# A minibinder for an Actinomadura cyclic nucleotide-binding protein

The target is a cyclic nucleotide-binding domain-containing protein from Actinomadura napierensis, possibly a single domain of it. Its binding site is largely helical, with hydrophobic side chains bordered by charged ones.

Target sequence: MAPVPGFWASLTSIEQAAFLAAAHEVEYQLSEVLWREGDPADDLLVIRSGAVRICVDRDGGERIVAFRGPGDIIGERAALLLRRRSATVVAVDTVRALRMSTQEFAAYLTEHTR

The starting binder has 64 residues and three helices: MSKIIRFYFVMWELGRKAERRGLNEEQERKFDELVDKYFSEEGKKEALNTSAEEIIREFDEAIF

Modelled complex:
């Protein structure tokens, strides 16, 4: 079965270039918490390098529900739908990512739909 | 336009619609259930092969 492409690979070259032009580079160090479950959300990230773990508090302890890596988008659900973060995200490597605010991402989406 | 851009634009529009309407408790639960479905790994794969109109209709029939 062919692998499913990630967010970045799903974009055309023009869409990738526009995303790079609009986004802001950010970096997180190993073990740094990007955000916590329950935090208000106003941005999202596309990972360029490194990885994060996605965790929830369950049964009084941390339970890892996923890992995300290069080309993946994270946090977009909460940012787009004006919801609180549904999980805690922690860097498990040095993470370099592209950041967009909710409003920047909405503008980007609108520009490429028309 | 890539299918993933279309998917996120549809989700943005549905979120804005929900905000404008003001959902009651039952509608909020259903909205969140459908969002959970579409943002799961498997749900995104299905959504990318589903027309925008079909996704919008599912939300409209269940919530709006």
């Amino acid at each position: 079965m062919a692998p499913v492409p990630g967010f970045w690979a799903s974009l055309t070259s023009i869409e990738q270039a526009a995303f790079l032009a609009a986004a802001h580079e950010v970096e997180y160090q190993l073990s740094e918490v990007l955000w916590r479950e329950g935090d208000p959300a106003d941005d999202l990230l596309v990972i360029r390098s490194g990885a994060v773990r996605i965790c929830v508090d369950r049964d009084g302890g941390e339970r890892i529900v996923a890992f995300r890596g290069p080309g993946d988008i994270i946090g977009e659900r909460a940012a787009l739908l004006l919801r609180r973060r549904s999980a805690t995200v922690v860097a498990v490597d040095t993470v370099r990512a592209l950041r967009m605010s909710t409003q920047e991402f909405a503008a980007y989406l609108t520009e490429h739909t028309r | 336009m890539s299918k993933i851009i279309r998917f996120y634009f549809v989700m943005w529009e549905l979120g804005r619609k929900a905000e404008r309407r003001g959902l009651n408790e039952e509608q909020e639960r259903k909205f969140d259930e459908l969002v959970d479905k579409y943002f799961s790994e498997e749900g995104k794969k299905e959504a990318l092969n589903t027309s925008a109109e079909e996704i919008i209709r599912e939300f409209d029939e269940a919530i709006f």

All structures and outcomes here come from computation, and no affinity has been measured. Substitutions are made in the binder, and each variant is compared with the working design, the best so far.

## Salt bridges and the aromatic core

What happens with E28L and D32R in helix 2, plus K45R in helix 3?

Result: Predicted affinity is about the same. Both helix 2 salt bridges to target Arg83 disappear, while Arg45 keeps the lysine's contact with target Val4. Binder Met11 and Val35 gain contacts with target Leu81 and Leu82, respectively, which may compensate.

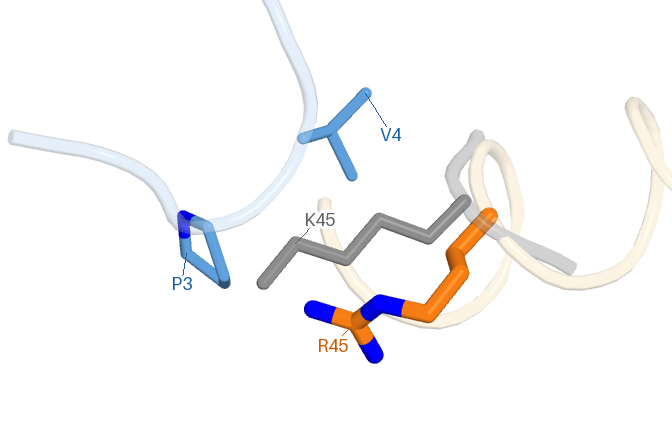
K45R near target Pro3 and Val4, with the old side chain gray, the new one orange and the target's residues blue. Only one of the repeated predictions is pictured each time, with dashes for its possible hydrogen bonds; some don't hold up in repeat predictions, and the text doesn't count them.

How do Y8F and W12L in helix 1 fare with K45R?

Result: The calculation has no clear preference. Phe8 gives up the hydrogen bond to target Glu76 but reaches Ile73, and the smaller Leu12 trades target Thr102 for Leu109. Arg45 adds a hydrogen bond to the backbone of target Ala2. Both helix 1 positions stay hydrophobic, which may be why they tolerate the change.

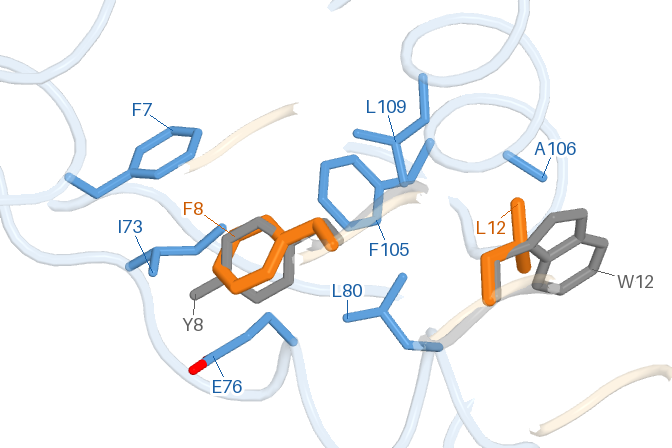
Y8F and W12L with target Phe7, Ile73, Glu76, Leu80 and Leu109.

What does E41A do in helix 3?

Result: The variant performs about equally in silico. Alanine cannot form the salt bridge to target Arg68, so that pairing appears dispensable. The starting sequence remains the working design.

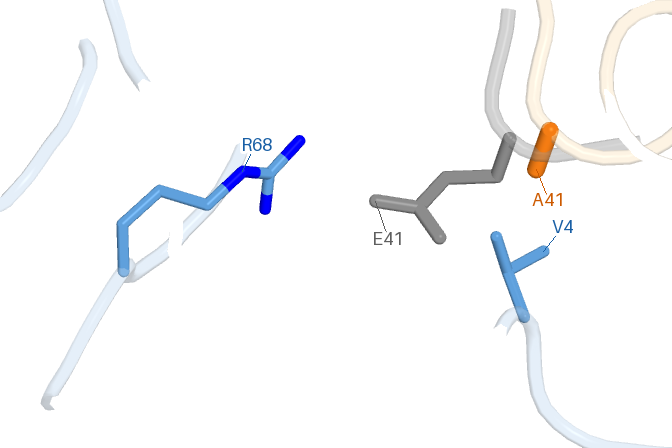
E41A with target Val4 and Arg68.

## The N-terminal loop and helix 1

What follows from M1H, at the binder's N-terminus?

Result: Predicted affinity is higher, and His1 enters the working design. Methionine rests against target His112 and Thr113, whereas histidine only grazes Glu15 and His112. These contacts do not explain the gain.

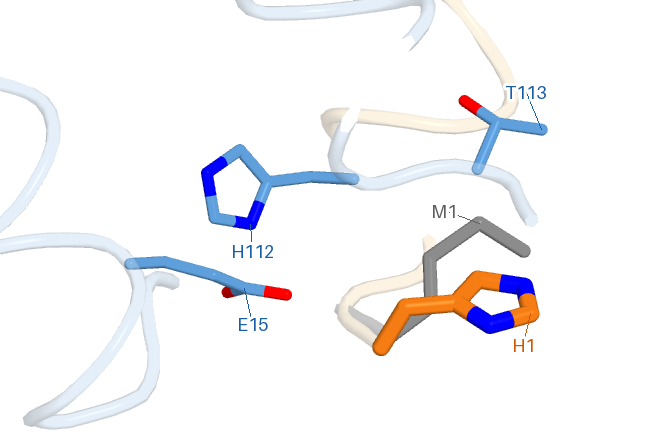
M1H with target Glu15, His112 and Thr113.

How does M11Y in helix 1 compare?

Result: It underperforms in silico. Methionine only brushes target Leu81, while tyrosine lies against Arg77, Leu80 and Leu81 and hydrogen-bonds to the Arg77 backbone. However, binder Val35 and Phe39 lose target Arg77, and binder Glu28 loses its salt bridge to Arg83. The bulky ring may gain its contacts at the expense of helix 2.

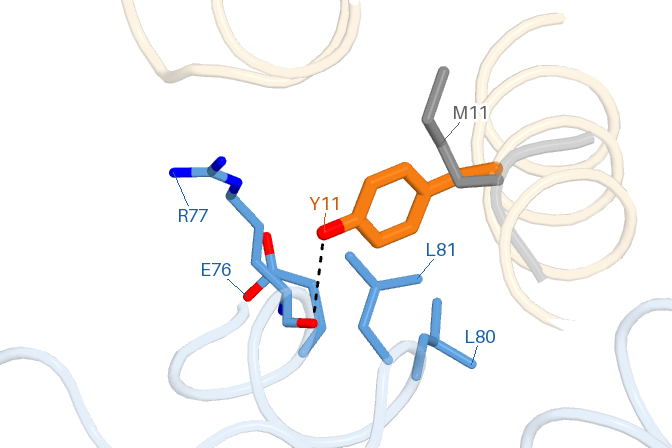
M11Y with target Arg77, Leu80 and Leu81.

What about I5V and F9E in helix 1, with F39L in helix 2?

Result: The calculation disfavors this variant. Val5 loses target Leu11, Tyr108 and His112, and the charged Glu9 only skims the Leu109, Thr110 and Thr113 surface that phenylalanine covers. Leu39 keeps target Arg77 but loses Glu76 and Leu81. Thinner hydrophobic packing is a likely cause, though no single substitution can be blamed.

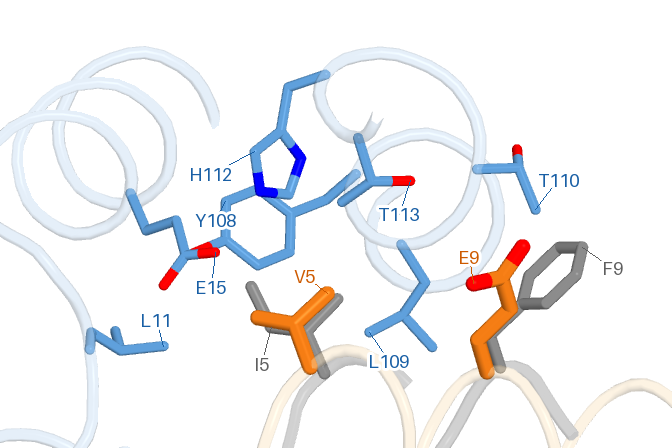
I5V and F9E with target Leu11, Tyr108, Leu109, Thr110 and Thr113.

How does the binder respond to H1N, I4N and F39P?

Result: Predicted affinity is far lower. Asn1 hydrogen-bonds to the backbone of target Arg114 and Asn4 to Ser10, but position 4 loses target Phe7. Pro39 retains only a faint contact with target Arg77, and proline may distort helix 2. Binder Tyr8 also loses its hydrogen bond to target Glu76.

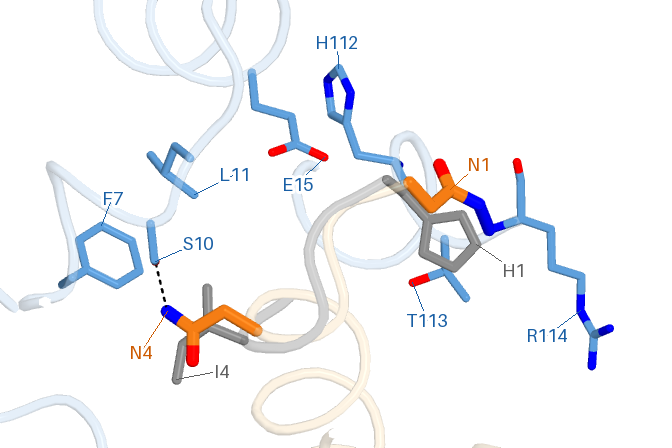
H1N and I4N with target Phe7, Ser10, Glu15 and Arg114.

What comes of I4H, I5R and F31H?

Result: The variant underperforms by a wide margin in silico. His4 adds a hydrogen bond to target Ser10. Arg5 gains a salt bridge to target Glu15 and a hydrogen bond to the Tyr108 backbone, but leaves Leu11 and Leu109. In helix 2, His31 loses target Leu81 and Arg83. The new polar bonds seem a poor exchange for hydrophobic packing.

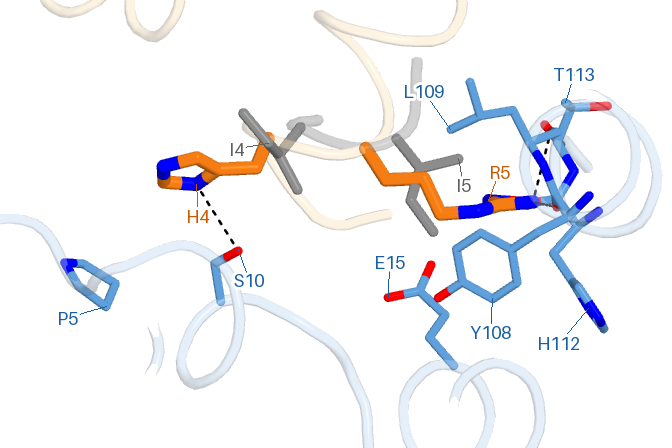
I5R and I4H with target Ser10, Glu15, Tyr108 and Leu109.

What does the charge reversal E19K do in helix 1?

Result: Predicted affinity is essentially unchanged. Lysine lies more fully against target Leu82 than glutamate does, apparently to little effect, and is not kept.

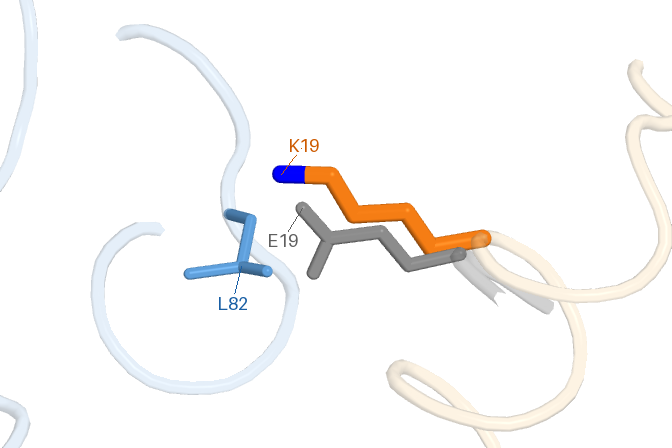
E19K with target Leu82.

How do H1M, I5V and E13L fare together?

Result: This combination is disfavored by the calculation. Met1 regains its contacts with target His112 and Thr113, Val5 loses target Leu11 and Tyr108, and position 13 has no lasting target contact either way. Undoing M1H probably contributes, and the shorter valine may too.

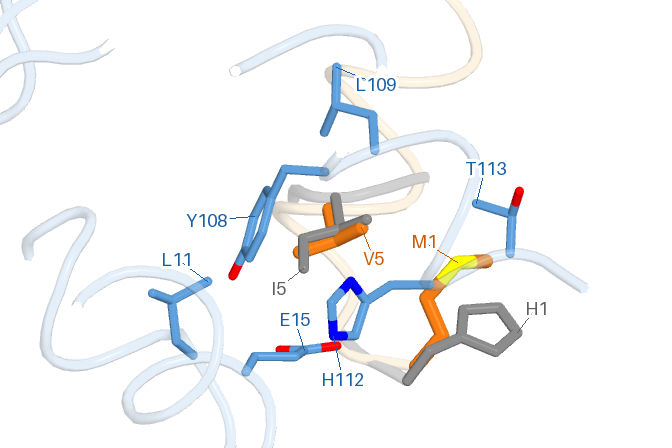
I5V and H1M with target Leu11, Tyr108, His112 and Thr113.

## Helix 3 and contacts across the face

What does K45R do by itself?

Result: It runs about level with the working design in silico. Arginine exchanges the lysine's contact with target Val4 for a hydrogen bond to the Ala2 backbone, seemingly an even trade.

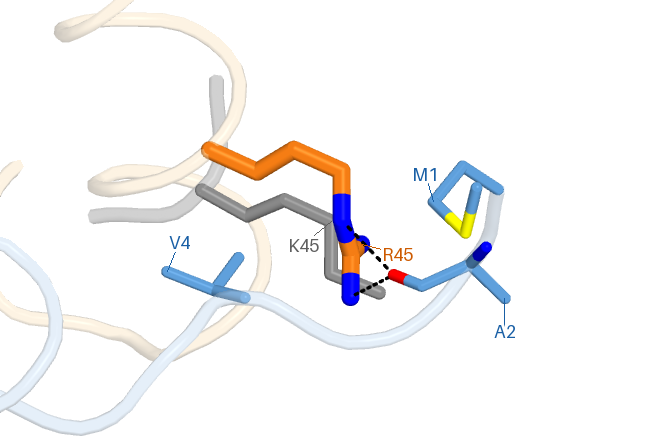
K45R with target Met1, Ala2 and Val4.

What happens when H1M, Y8F and E19N are combined?

Result: The calculation strongly disfavors them. Met1 returns to target His112 and Thr113, Phe8 swaps the Glu76 hydrogen bond for contact with Ile73, and Asn19 settles against Leu82. Binder Ile5 loses target Glu15. Removing His1 probably costs something, but Y8F is tolerated in an earlier combination, and the contacts leave the size of this drop unexplained.

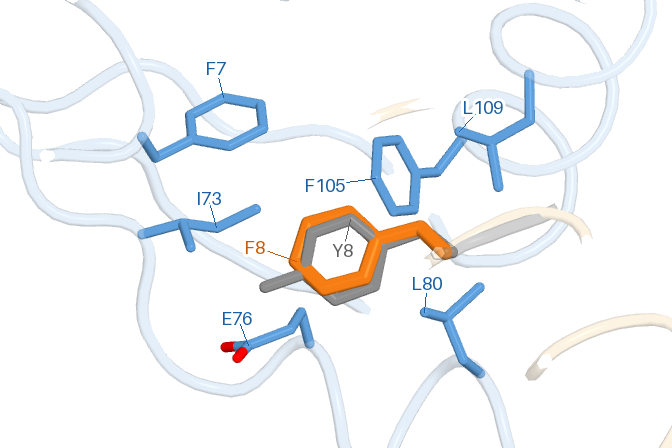
Y8F with target Phe7, Ile73, Glu76 and Leu80.

How about I4N with D32K and D36S in helix 2?

Result: Predicted affinity is lower. Asn4 again gives up target Phe7 while hydrogen-bonding to Ser10. Binder positions 28 and 32 lose their salt bridges to target Arg83, and position 36 loses its bridge to Arg77, although binder Glu19 picks up Arg83. Binder Ser2 also loses a hydrogen bond to target Glu15. Any of these losses could contribute.

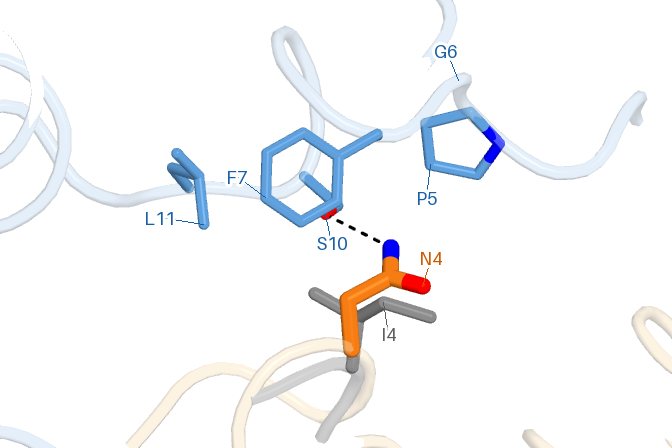
I4N with target Phe7, Ser10 and Leu11.

What do the aromatic substitutions I5F, D36W and K44Y bring?

Result: In silico, this variant greatly underperforms. Phe5 reaches target Thr113 but loses Leu11. Trp36 lies against target Arg77 without the aspartate's salt bridge, and Tyr44 forfeits the bridge to Glu76, only grazing Gly6 and Phe7. Both the added bulk and the lost charge pairs may matter.

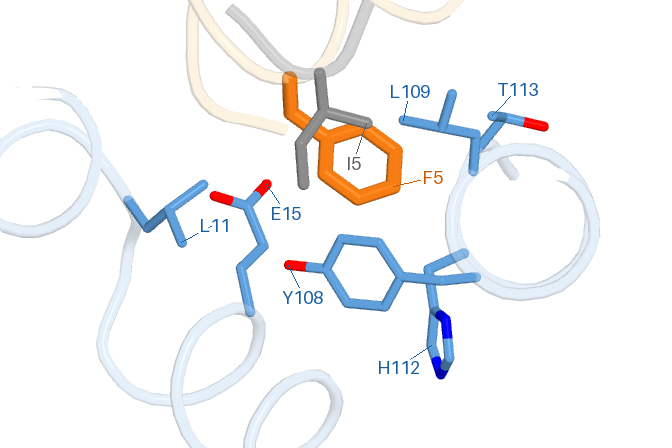
I5F with target Leu11, Tyr108, Leu109 and Thr113.

What follows from S2H, F31E and E41Y?

Result: Predicted affinity is much lower. His2 loses the serine's hydrogen bonds to target Glu15 and the Ser10 backbone. Glu31 forms a salt bridge to target Arg83 but leaves Leu81. Tyr41 trades target Arg68 for contacts with Pro3 and Val4 and hydrogen bonds to the Ala2 and Val4 backbone. Since the Arg68 bridge appears dispensable, positions 2 and 31 are plausible causes.

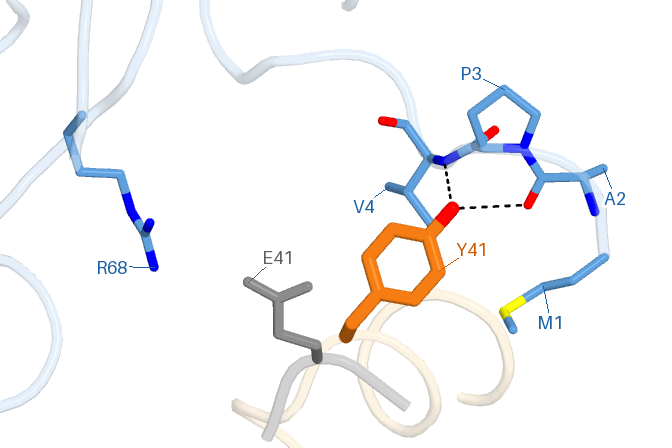
E41Y with target Ala2, Pro3, Val4 and Arg68.

How does the binder fare with G15S, V35T and K45R?

Result: The variant outperforms the working design in silico, and all three substitutions are kept. Where glycine only brushes target Leu81, Ser15 fits against it and hydrogen-bonds to the Leu80 backbone. Thr35 keeps target Leu81 but loses Arg77. Arg45 touches target Met1 and Val4 and hydrogen-bonds to the Ala2 backbone. K45R alone changes little, so the gain probably involves Ser15, Thr35 or the combination.

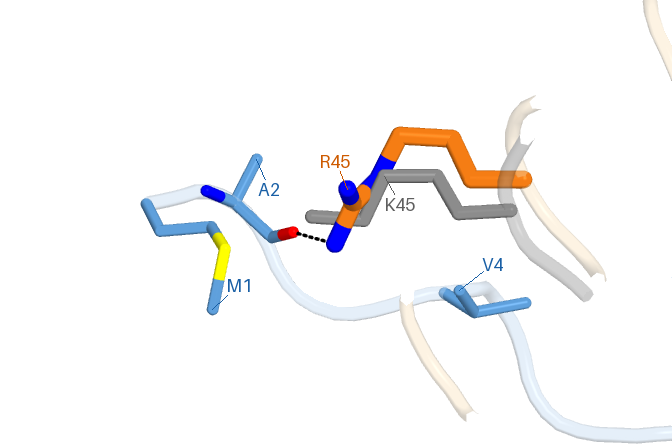
K45R with target Met1, Ala2 and Val4.

## The interface as a whole

The best design carries M1H, G15S, V35T and K45R. The calculation favors it strongly over the start and is confident of its interface.

Final sequence: HSKIIRFYFVMWELSRKAERRGLNEEQERKFDELTDKYFSEEGKREALNTSAEEIIREFDEAIF

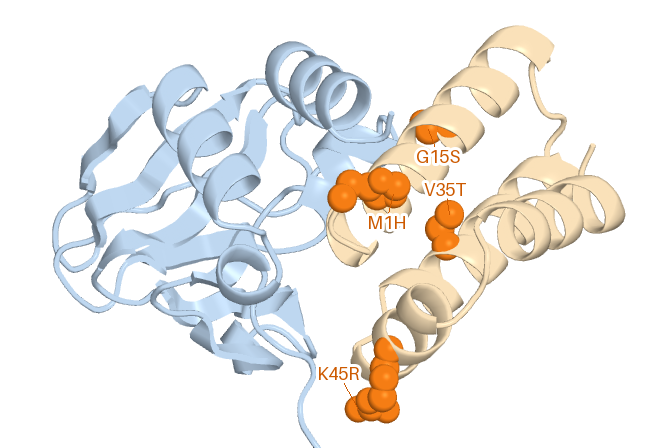
The final complex, with the target pale blue, the binder pale orange and the side chains that differ from the start as orange spheres.

The predictions favor a hydrophobic helix 1, with binder Ile4, Ile5, Tyr8, Phe9 and Trp12 covering target Phe7, Leu11, Leu80 and Leu109. Phenylalanine at 8 and leucine at 12 are tolerated together. In helix 2, binder Phe31 and Phe39 cover target Leu81. Every variant that replaces Ile4, Ile5, Phe9, Phe31 or Phe39 is disfavored, though each carries other substitutions too.

Around this core, the favored design has histidine at position 1 and small hydroxyl side chains at 2, 15 and 35. Its Ser2 bonds to target Glu15, and its Asp36 and Lys44 pair with target Arg77 and Glu76. The salt bridges to target Arg68 and Arg83 appear less essential. The predictions argue against tyrosine at position 11, proline within helix 2, and giving up hydrophobic packing for extra polar bonds.